Interviewer: The target is a DUF721 domain-containing protein from Pasteurellaceae, with this sequence: MRYEKTVNVCELIENSSLAKIMKKGLFLNELNIRLQRLFPAQYQGLYQVADINENELILEVTNATVRQALLFHQQELLNLVRHDYPTITKLKFIINPEFAYS

The starting minibinder is: SAKVSKKYLKEFLSAVRKVYKVAGLEGSKDMEEFLKEIKKNPHAFGKNEYMYKQTLKELKRVIKSGDKKEAKRAIRILKIGHKILAQ

Predicted structure:
């Protein structure tokens, strides 16, 4: 991380509801980028970070086939996540019909 | 490349325009320029489910509140957030 990331966080210091939403969204976006590099390459582009609720990391996926594949390897994927994010104790995979790529 | 639903973009732009209206800045140069920036990078706020759903929900709350101060704050925060996310 360089000075630019620090400045971005400082720009969102305000304590409004929208600022809190933006801060979490930025964190989830950064987490997604890390996971795309951390998880095995065969899954690249087949999921993205949707949310974190307490200790549960929620990933959205493109279809039921991908969901089943990731579930089958769930423990392996969770172990990879926990190495860098030890407070996460559970993965959840959802299919999101509003999920759009081009 | 990322795909943004036509419905999502239309709904989001509509919400932003309404926030500008509450702020007393409807039709301003600032509004027109920011709407153009959003159209250039429409996927910025739709990168993940949390960002899309929570941002739109919060804008609708600000619109319903009718609070000019909140609307102005929302515009500033949206611009900062969009700049960071649009990279």
């Amino acid at each position: 991380m360089r000075y630019e990331k620090t400045v971005n966080v400082c720009e969102l210091i305000e304590n409004s509801s929208l600022a809190k939403i933006m801060k979490k969204g930025l964190f989830l976006n950064e987490l997604n980028i890390r996971l795309q590099r951390l998880f095995p390459a065969q899954y690249q582009g087949l999921y993205q970070v949707a949310d974190i609720n307490e200790n549960e990391l929620i990933l959205e996926v493109t279809n039921a086939t991908v969901r089943q594949a990731l579930l089958f390897h769930q423990q392996e994927l969770l172990n990879l996540v926990r190495h860098d994010y030890p407070t996460i104790t559970k993965l959840k995979f959802i299919i999101n019909p509003e999920f759009a790529y081009s | 490349s990322a795909k943004v639903s036509k419905k999502y973009l239309k709904e989001f732009l509509s919400a932003v325009r309404k926030v500008y209206k509450v702020a007393g800045l409807e039709g301003s140069k600032d509004m027109e320029e920011f709407l153009k920036e959003i159209k250039k990078n429409p996927h910025a706020f739709g990168k993940n489910e949390y960002m899309y759903k929570q941002t739109l929900k919060e804008l609708k709350r600000v619109i319903k509140s009718g609070d000019k101060k909140e609307a102005k704050r929302a515009i500033r925060i949206l611009k900062i957030g969009h700049k960071i996310l649009a990279q």

All structures and binding outcomes here are a model's predictions, not measurements.

What happens when the binder takes Leu59 to Ala, Arg73 to Gln and Leu78 to Met?

Designer: The mutant ranks lower, so the starting design remains the parent. Leu78 in helix 5 rests against target Leu18, which Met only grazes, and shortening residue 59 in helix 4 removes another light touch there. Gln73 gains a hydrogen bond to target Glu14, but poorer cover of that leucine may outweigh it.

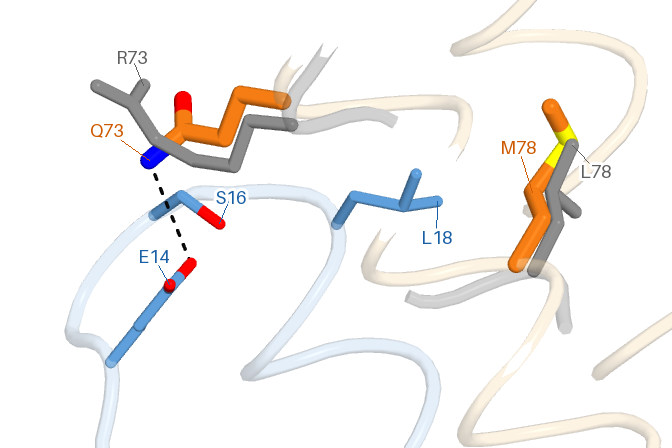
Arg73 to Gln and Leu78 to Met, with old side chains gray, new ones orange, and target Glu14, Ser16 and Leu18 blue. Here and below, any dashes link polar atoms that lie close in one sampled model; only those that persist from model to model count as bonds in the text.

Interviewer: What about Gln54 to His and Thr55 to Asn, in helix 4?

Designer: That is a predicted loss. His54 still lies against target Ile21, but Asn55 loosens the contact threonine makes with target Met22. The more polar amide probably suits this hydrophobic patch less well, though the two changes aren't separated.

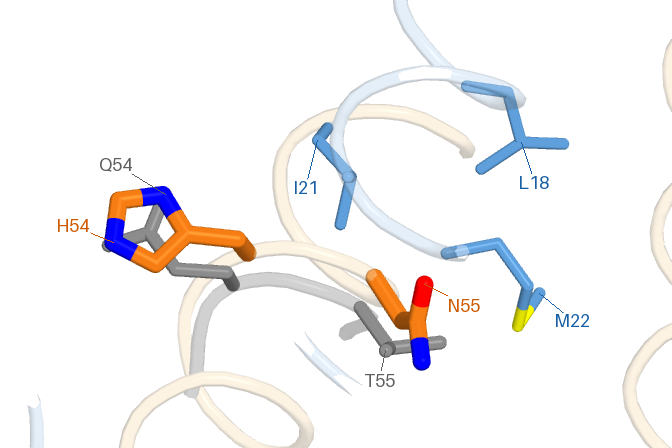
Thr55 to Asn and Gln54 to His, with target Leu18, Ile21 and Met22.

Interviewer: And Ala2 to Val, Gln54 to Asn and Ile84 to Leu?

Designer: A large predicted gain makes this the new parent. Leu84 in helix 5 keeps target Leu26 and also reaches Asn8, perhaps because leucine branches farther from the backbone. Asn54 retains target Ile21, while Val2 in the N-terminal loop only brushes the surface. Elsewhere, binder Lys47 meets target Asn29, and binder Asn48 engages target Leu28 and the Gly25 backbone. No single change can take the credit.

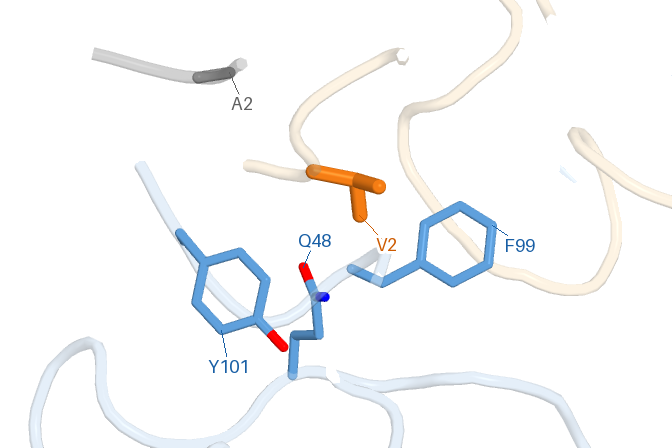
Ala2 to Val, with the old binder laid onto the new pose, near target Gln48, Phe99 and Tyr101.

Interviewer: How do Val2 to Leu, Lys3 to Thr and Leu59 to Val fare?

Designer: They rank about level with the parent, which stays. Leu2 contacts target Glu98 and hydrogen-bonds through its backbone to target Gln48. Thr3 remains peripheral, and Val59 loses a faint contact with target Leu18. The extra loop contacts bring no evident net benefit.

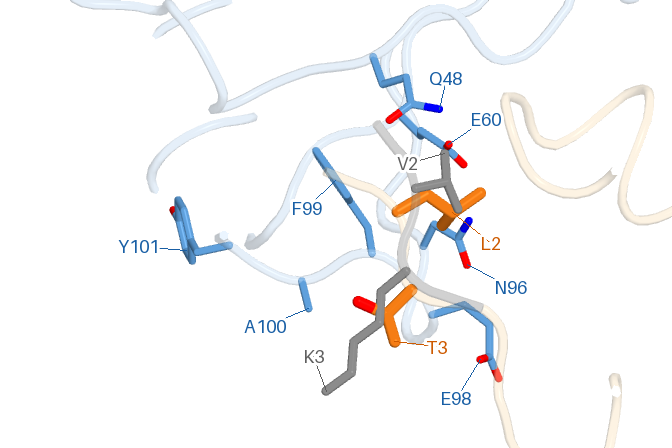
Val2 to Leu and Lys3 to Thr, with target Gln48, Glu98, Phe99 and Ala100.

Interviewer: What of Lys3 to Met, Thr55 to Val and Leu85 to Met?

Designer: Predicted binding is essentially unchanged, and none is kept. Val55, shaped much like threonine, preserves the contact with target Met22, suggesting the hydroxyl is dispensable. Met85 in helix 5 keeps target Leu26 and picks up Asn29 as binder Lys47 lets go of it. Met3 hardly engages.

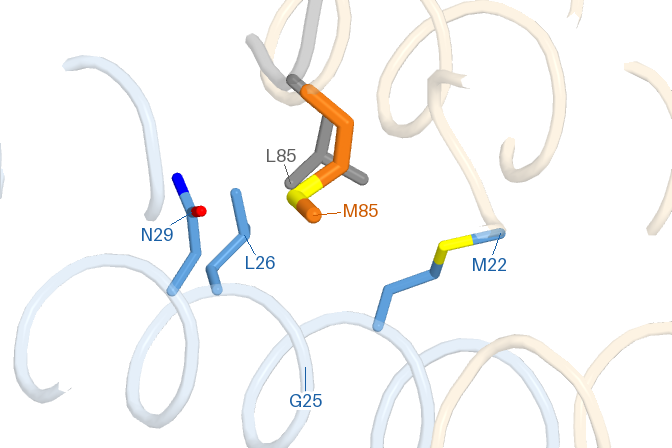
Leu85 to Met, with target Met22, Gly25, Leu26 and Asn29.

Interviewer: Suppose the changes are Val2 to Glu and Ile80 to Tyr?

Designer: The mutant is less likely to bind, by the model. Ile80 in helix 5 sits against target Glu11 and Leu12, whereas tyrosine keeps only Glu11, so the ring may fit poorly. Glu2 just skims target Tyr101, and its share of the loss is unclear.

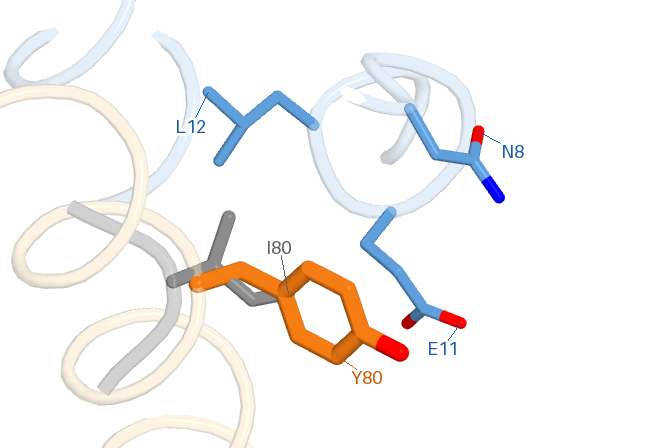
Ile80 to Tyr, with target Asn8, Glu11 and Leu12.

Interviewer: In helix 4, what do Glu49 to Lys and Tyr52 to Arg do?

Designer: This mutant is predicted to bind more tightly and becomes the parent. Glu49 puts a negative charge near target Glu60, and lysine removes that repulsion while still touching target Ala50. Arg52 forms a salt bridge with the same glutamate, where tyrosine only grazes target Glu98. Both changes plausibly help by complementing this acidic spot.

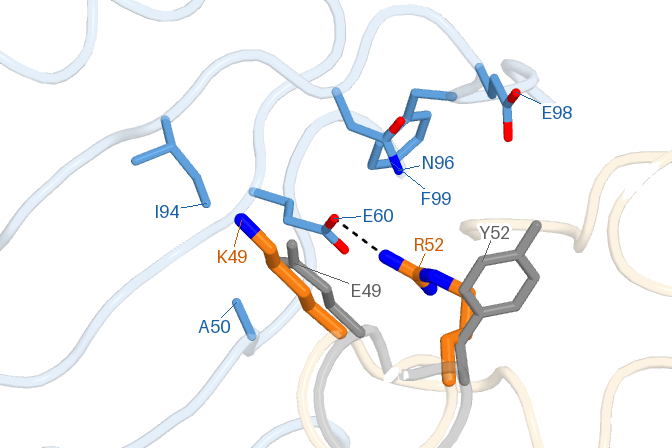
Glu49 to Lys and Tyr52 to Arg, with target Ala50, Glu60 and Glu98.

Interviewer: How about Val2 to Pro, Lys47 to Gly and Ile80 to Lys?

Designer: It ranks higher, and all three carry forward. Pro2 trades target Gln48 and Phe99 for Tyr101, while binder Ser1 and Lys3 pair backbone to backbone with target Ser102 and Ala100. Proline's rigidity may favor that arrangement. Gly47 in helix 3 keeps the backbone hydrogen bond to target Gln48, which needs no side chain. The predicted gain comes even though Lys80 largely withdraws from target Glu11 and Leu12.

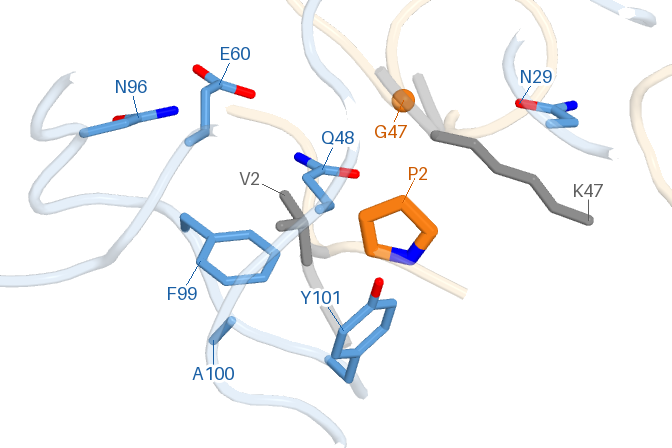
Val2 to Pro and Lys47 to Gly, with target Gln48, Phe99, Ala100 and Tyr101.

Interviewer: What follows from Phe45 to Glu, Tyr50 to Ile and Ile77 to Arg?

Designer: A large predicted loss, and the model cannot place the binder reliably. In the parent, Phe45 in helix 3 covers target Met22, Tyr50 in helix 4 spans target Ile21, Lys24, Leu28 and Asp51, and Ile77 in helix 5 meets target Glu14, Leu18 and Ala19. Putting charges into largely hydrophobic contacts while removing the tyrosine ring probably disrupts the center of the interface, but the blame can't be divided.

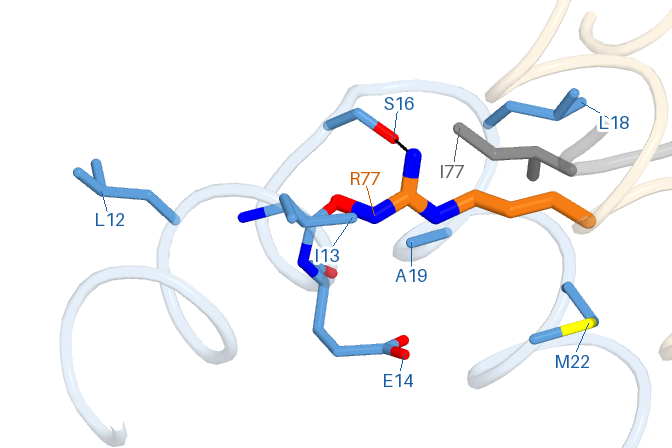
Ile77 to Arg, with target Glu14, Leu18, Ala19 and Met22.

Interviewer: And Lys3 to Leu, Lys49 to Trp and Thr55 to Trp?

Designer: The ranking hardly moves, so the parent stands. Leu3 keeps the backbone pairing. Trp49 adds target Ala50 and Asp51 to the existing Ile94 contact, and Trp55 covers target Leu18, Ile21 and Met22. However, binder Phe45 and Met51 lose target Met22, and binder Leu78 loses target Leu18. The added bulk seems to exchange old packing for new.

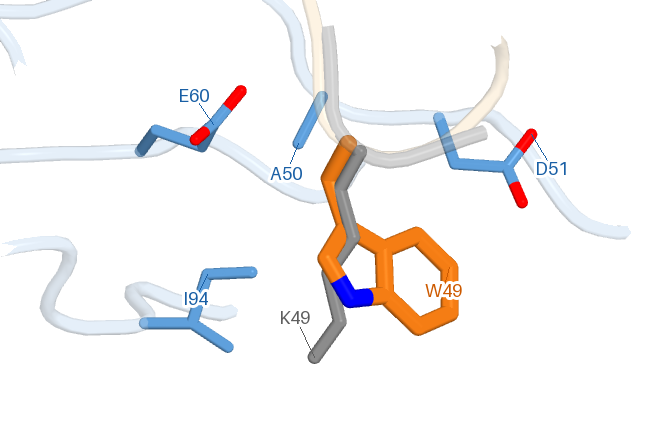
Lys49 to Trp, with target Ala50, Asp51, Glu60 and Ile94.

Interviewer: What about Met31 to Gln, Arg73 to Lys and Arg76 to Lys?

Designer: By the model, it is about as likely to bind, and it isn't adopted. Residue 31 in helix 2 makes no lasting target contact either way. Both helix 5 arginines form salt bridges with target Glu14, and neither lysine does, so those bridges appear to contribute little.

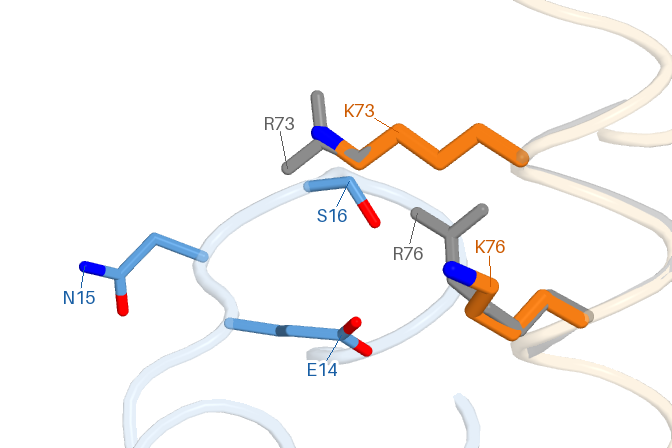
Arg73 to Lys and Arg76 to Lys, with target Glu14, Asn15 and Ser16.

Interviewer: How does a mutant with Arg52 to Gln, Asn54 to Leu and Leu84 to Arg compare?

Designer: It is predicted to bind far more weakly, and its pose shifts. Gln52 loses the bridge to target Glu60. Arg84 retains target Leu26 but gives up Asn8, Glu11 and Leu12. Leu54 still meets target Ile21, yet binder Tyr50 slips off that residue and target Lys24. Lost charge pairing and lost packing could both matter.

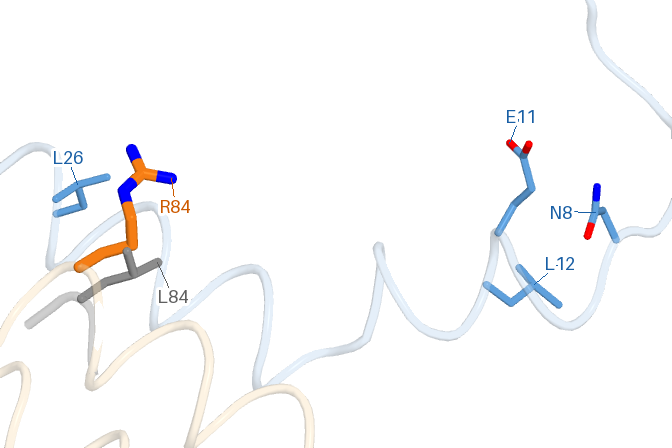
Leu84 to Arg, with target Asn8, Glu11, Leu12 and Leu26.

Interviewer: And Ser1 to His, Ala74 to Met and Leu85 to Gln?

Designer: That one ranks lower. His1 drops serine's hydrogen bonds to target Ser102, and binder Pro2 leaves target Tyr101. In helix 5, Met74 gains packing against target Leu18, while Gln85 keeps target Leu26 and swaps contact with Gly25 for a hydrogen bond to Asn29. Those additions may not make up for the loosened loop.

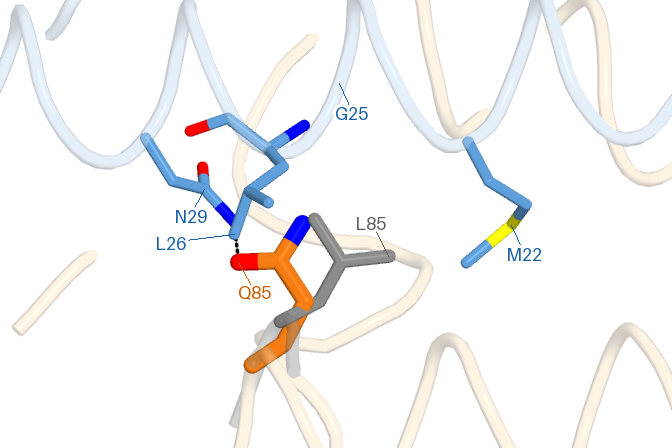
Leu85 to Gln, with the old binder laid onto the new pose, near target Gly25, Leu26 and Asn29.

Interviewer: What do Pro2 to Ser and Ala74 to Val give?

Designer: A predicted loss. Val74, like alanine, only brushes target Leu18. Ser2 gives up the contact with target Tyr101, and its neighbors lose their backbone pairing with target Ser102 and Ala100. That fits the idea that proline organizes the loop, without proving it.

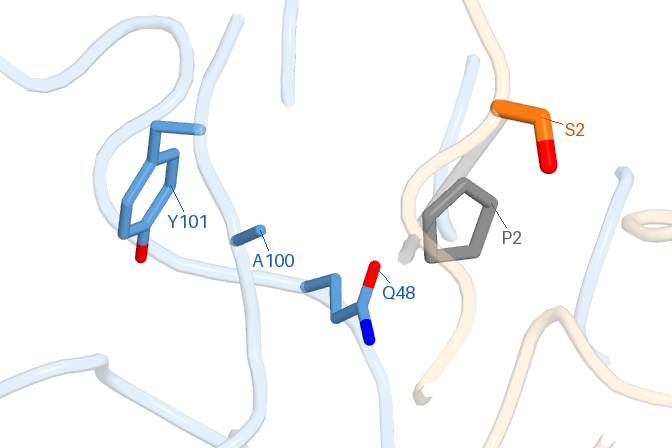
Pro2 to Ser, with target Gln48, Ala100 and Tyr101.

Interviewer: What about Arg52 to Met, Asn54 to Arg and Arg73 to Leu?

Designer: The model finds this much less likely to bind. Uncharged Met52 cannot form the bridge to target Glu60. Arg54 pairs with target Asp51 but approaches the target's positive Lys24, and binder Tyr50 again loses target Ile21. Leu73 touches target Glu14 without a salt bridge, probably a lesser matter, since that bridge seems expendable with lysine.

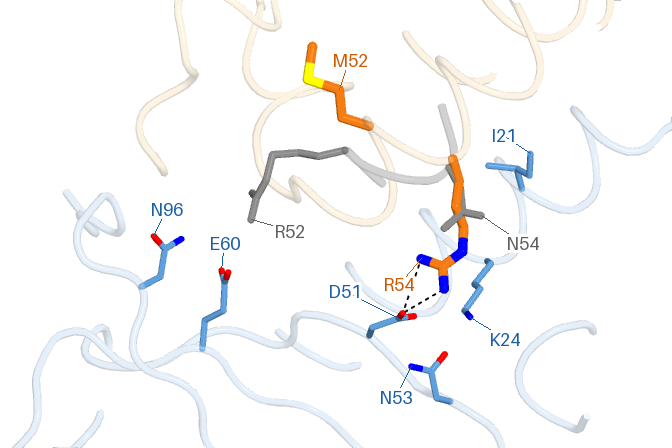
Asn54 to Arg and Arg52 to Met, with target Ile21, Lys24, Asp51 and Glu60.

Interviewer: How do Pro2 to Ser, Arg52 to Phe and Arg76 to Lys turn out?

Designer: They rank far lower. The loop again loses its backbone pairing, Phe52 finds no stable partner, and Lys76 only grazes target Glu14. Binder Lys49 takes over the bridge to target Glu60 without rescuing the mutant. Because Ser2 appears in a milder loss and Lys76 in a neutral mutant, removing Arg52 likely deepens this one.

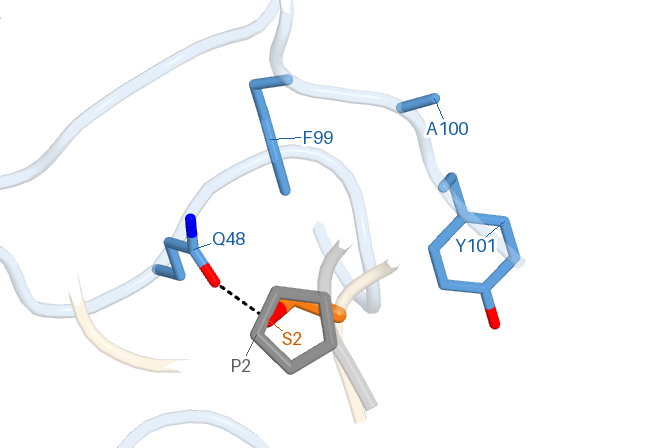
Pro2 to Ser, with target Gln48, Phe99, Ala100 and Tyr101.

Interviewer: And Ala15 to Val, Val22 to Ala and Arg73 to Lys?

Designer: There is no clear predicted gain or loss, and the parent is retained. Positions 15 and 22 in helix 1 have no persistent contact with the target. Lys73 gives up the bridge to target Glu14, once more at no apparent cost.

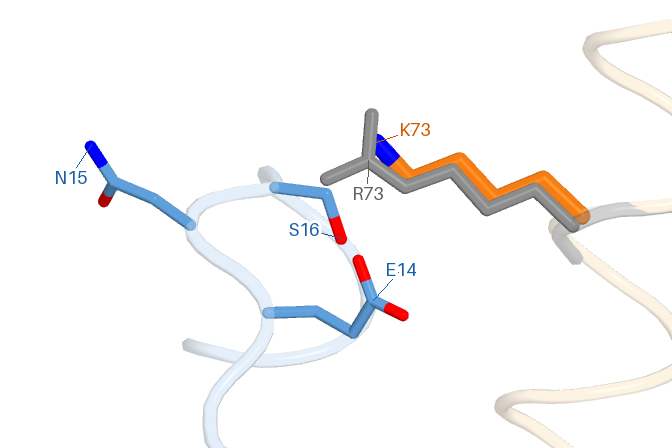
Arg73 to Lys, with target Glu14, Asn15 and Ser16.

Interviewer: Which design comes out best overall?

Designer: The current parent, which is predicted to bind far more tightly than the start. It carries Ala2 to Pro, Lys47 to Gly, Glu49 to Lys, Tyr52 to Arg, Gln54 to Asn, Ile80 to Lys and Ile84 to Leu: SPKVSKKYLKEFLSAVRKVYKVAGLEGSKDMEEFLKEIKKNPHAFGGNKYMRKNTLKELKRVIKSGDKKEAKRAIRILKKGHKLLAQ

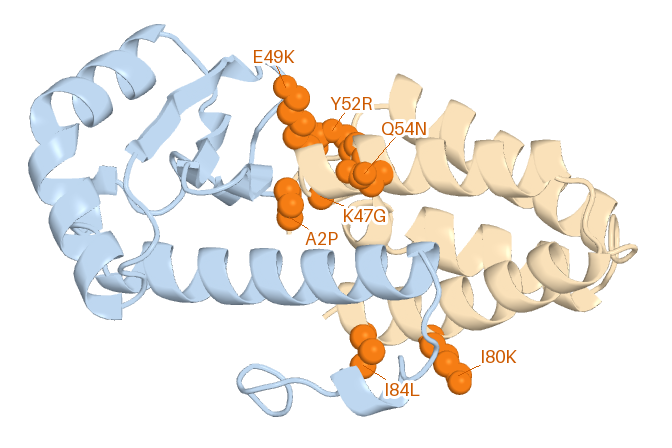
The whole final complex, with the target pale blue, the binder pale orange and side chains that differ from the start as orange spheres.

Interviewer: So what does this target want from a binder?

Designer: The predictions favor hydrophobic cover for the target's helical Leu18, Ile21, Met22, Leu26 and Leu28. The binder supplies it with aromatic Phe45 and Tyr50, along with Met51, Ile77, Leu78, Leu84 and Leu85. Near target Glu60, they favor arginine at binder position 52 and no acid at 49. They also favor Ser1 and Pro2 in a loop that pairs with the target's C-terminal backbone, and a compact Asn54 beside target Ile21. Since the changes come in groups, each preference is an inference.

The mutants argue against charges at binder positions 45, 77 and 84, removing the ring at 50, larger side chains at 54, and replacing Pro2 or Arg52. The salt bridges to target Glu14 look optional, and extra bulk offers no predicted advantage when it displaces packing the binder already has.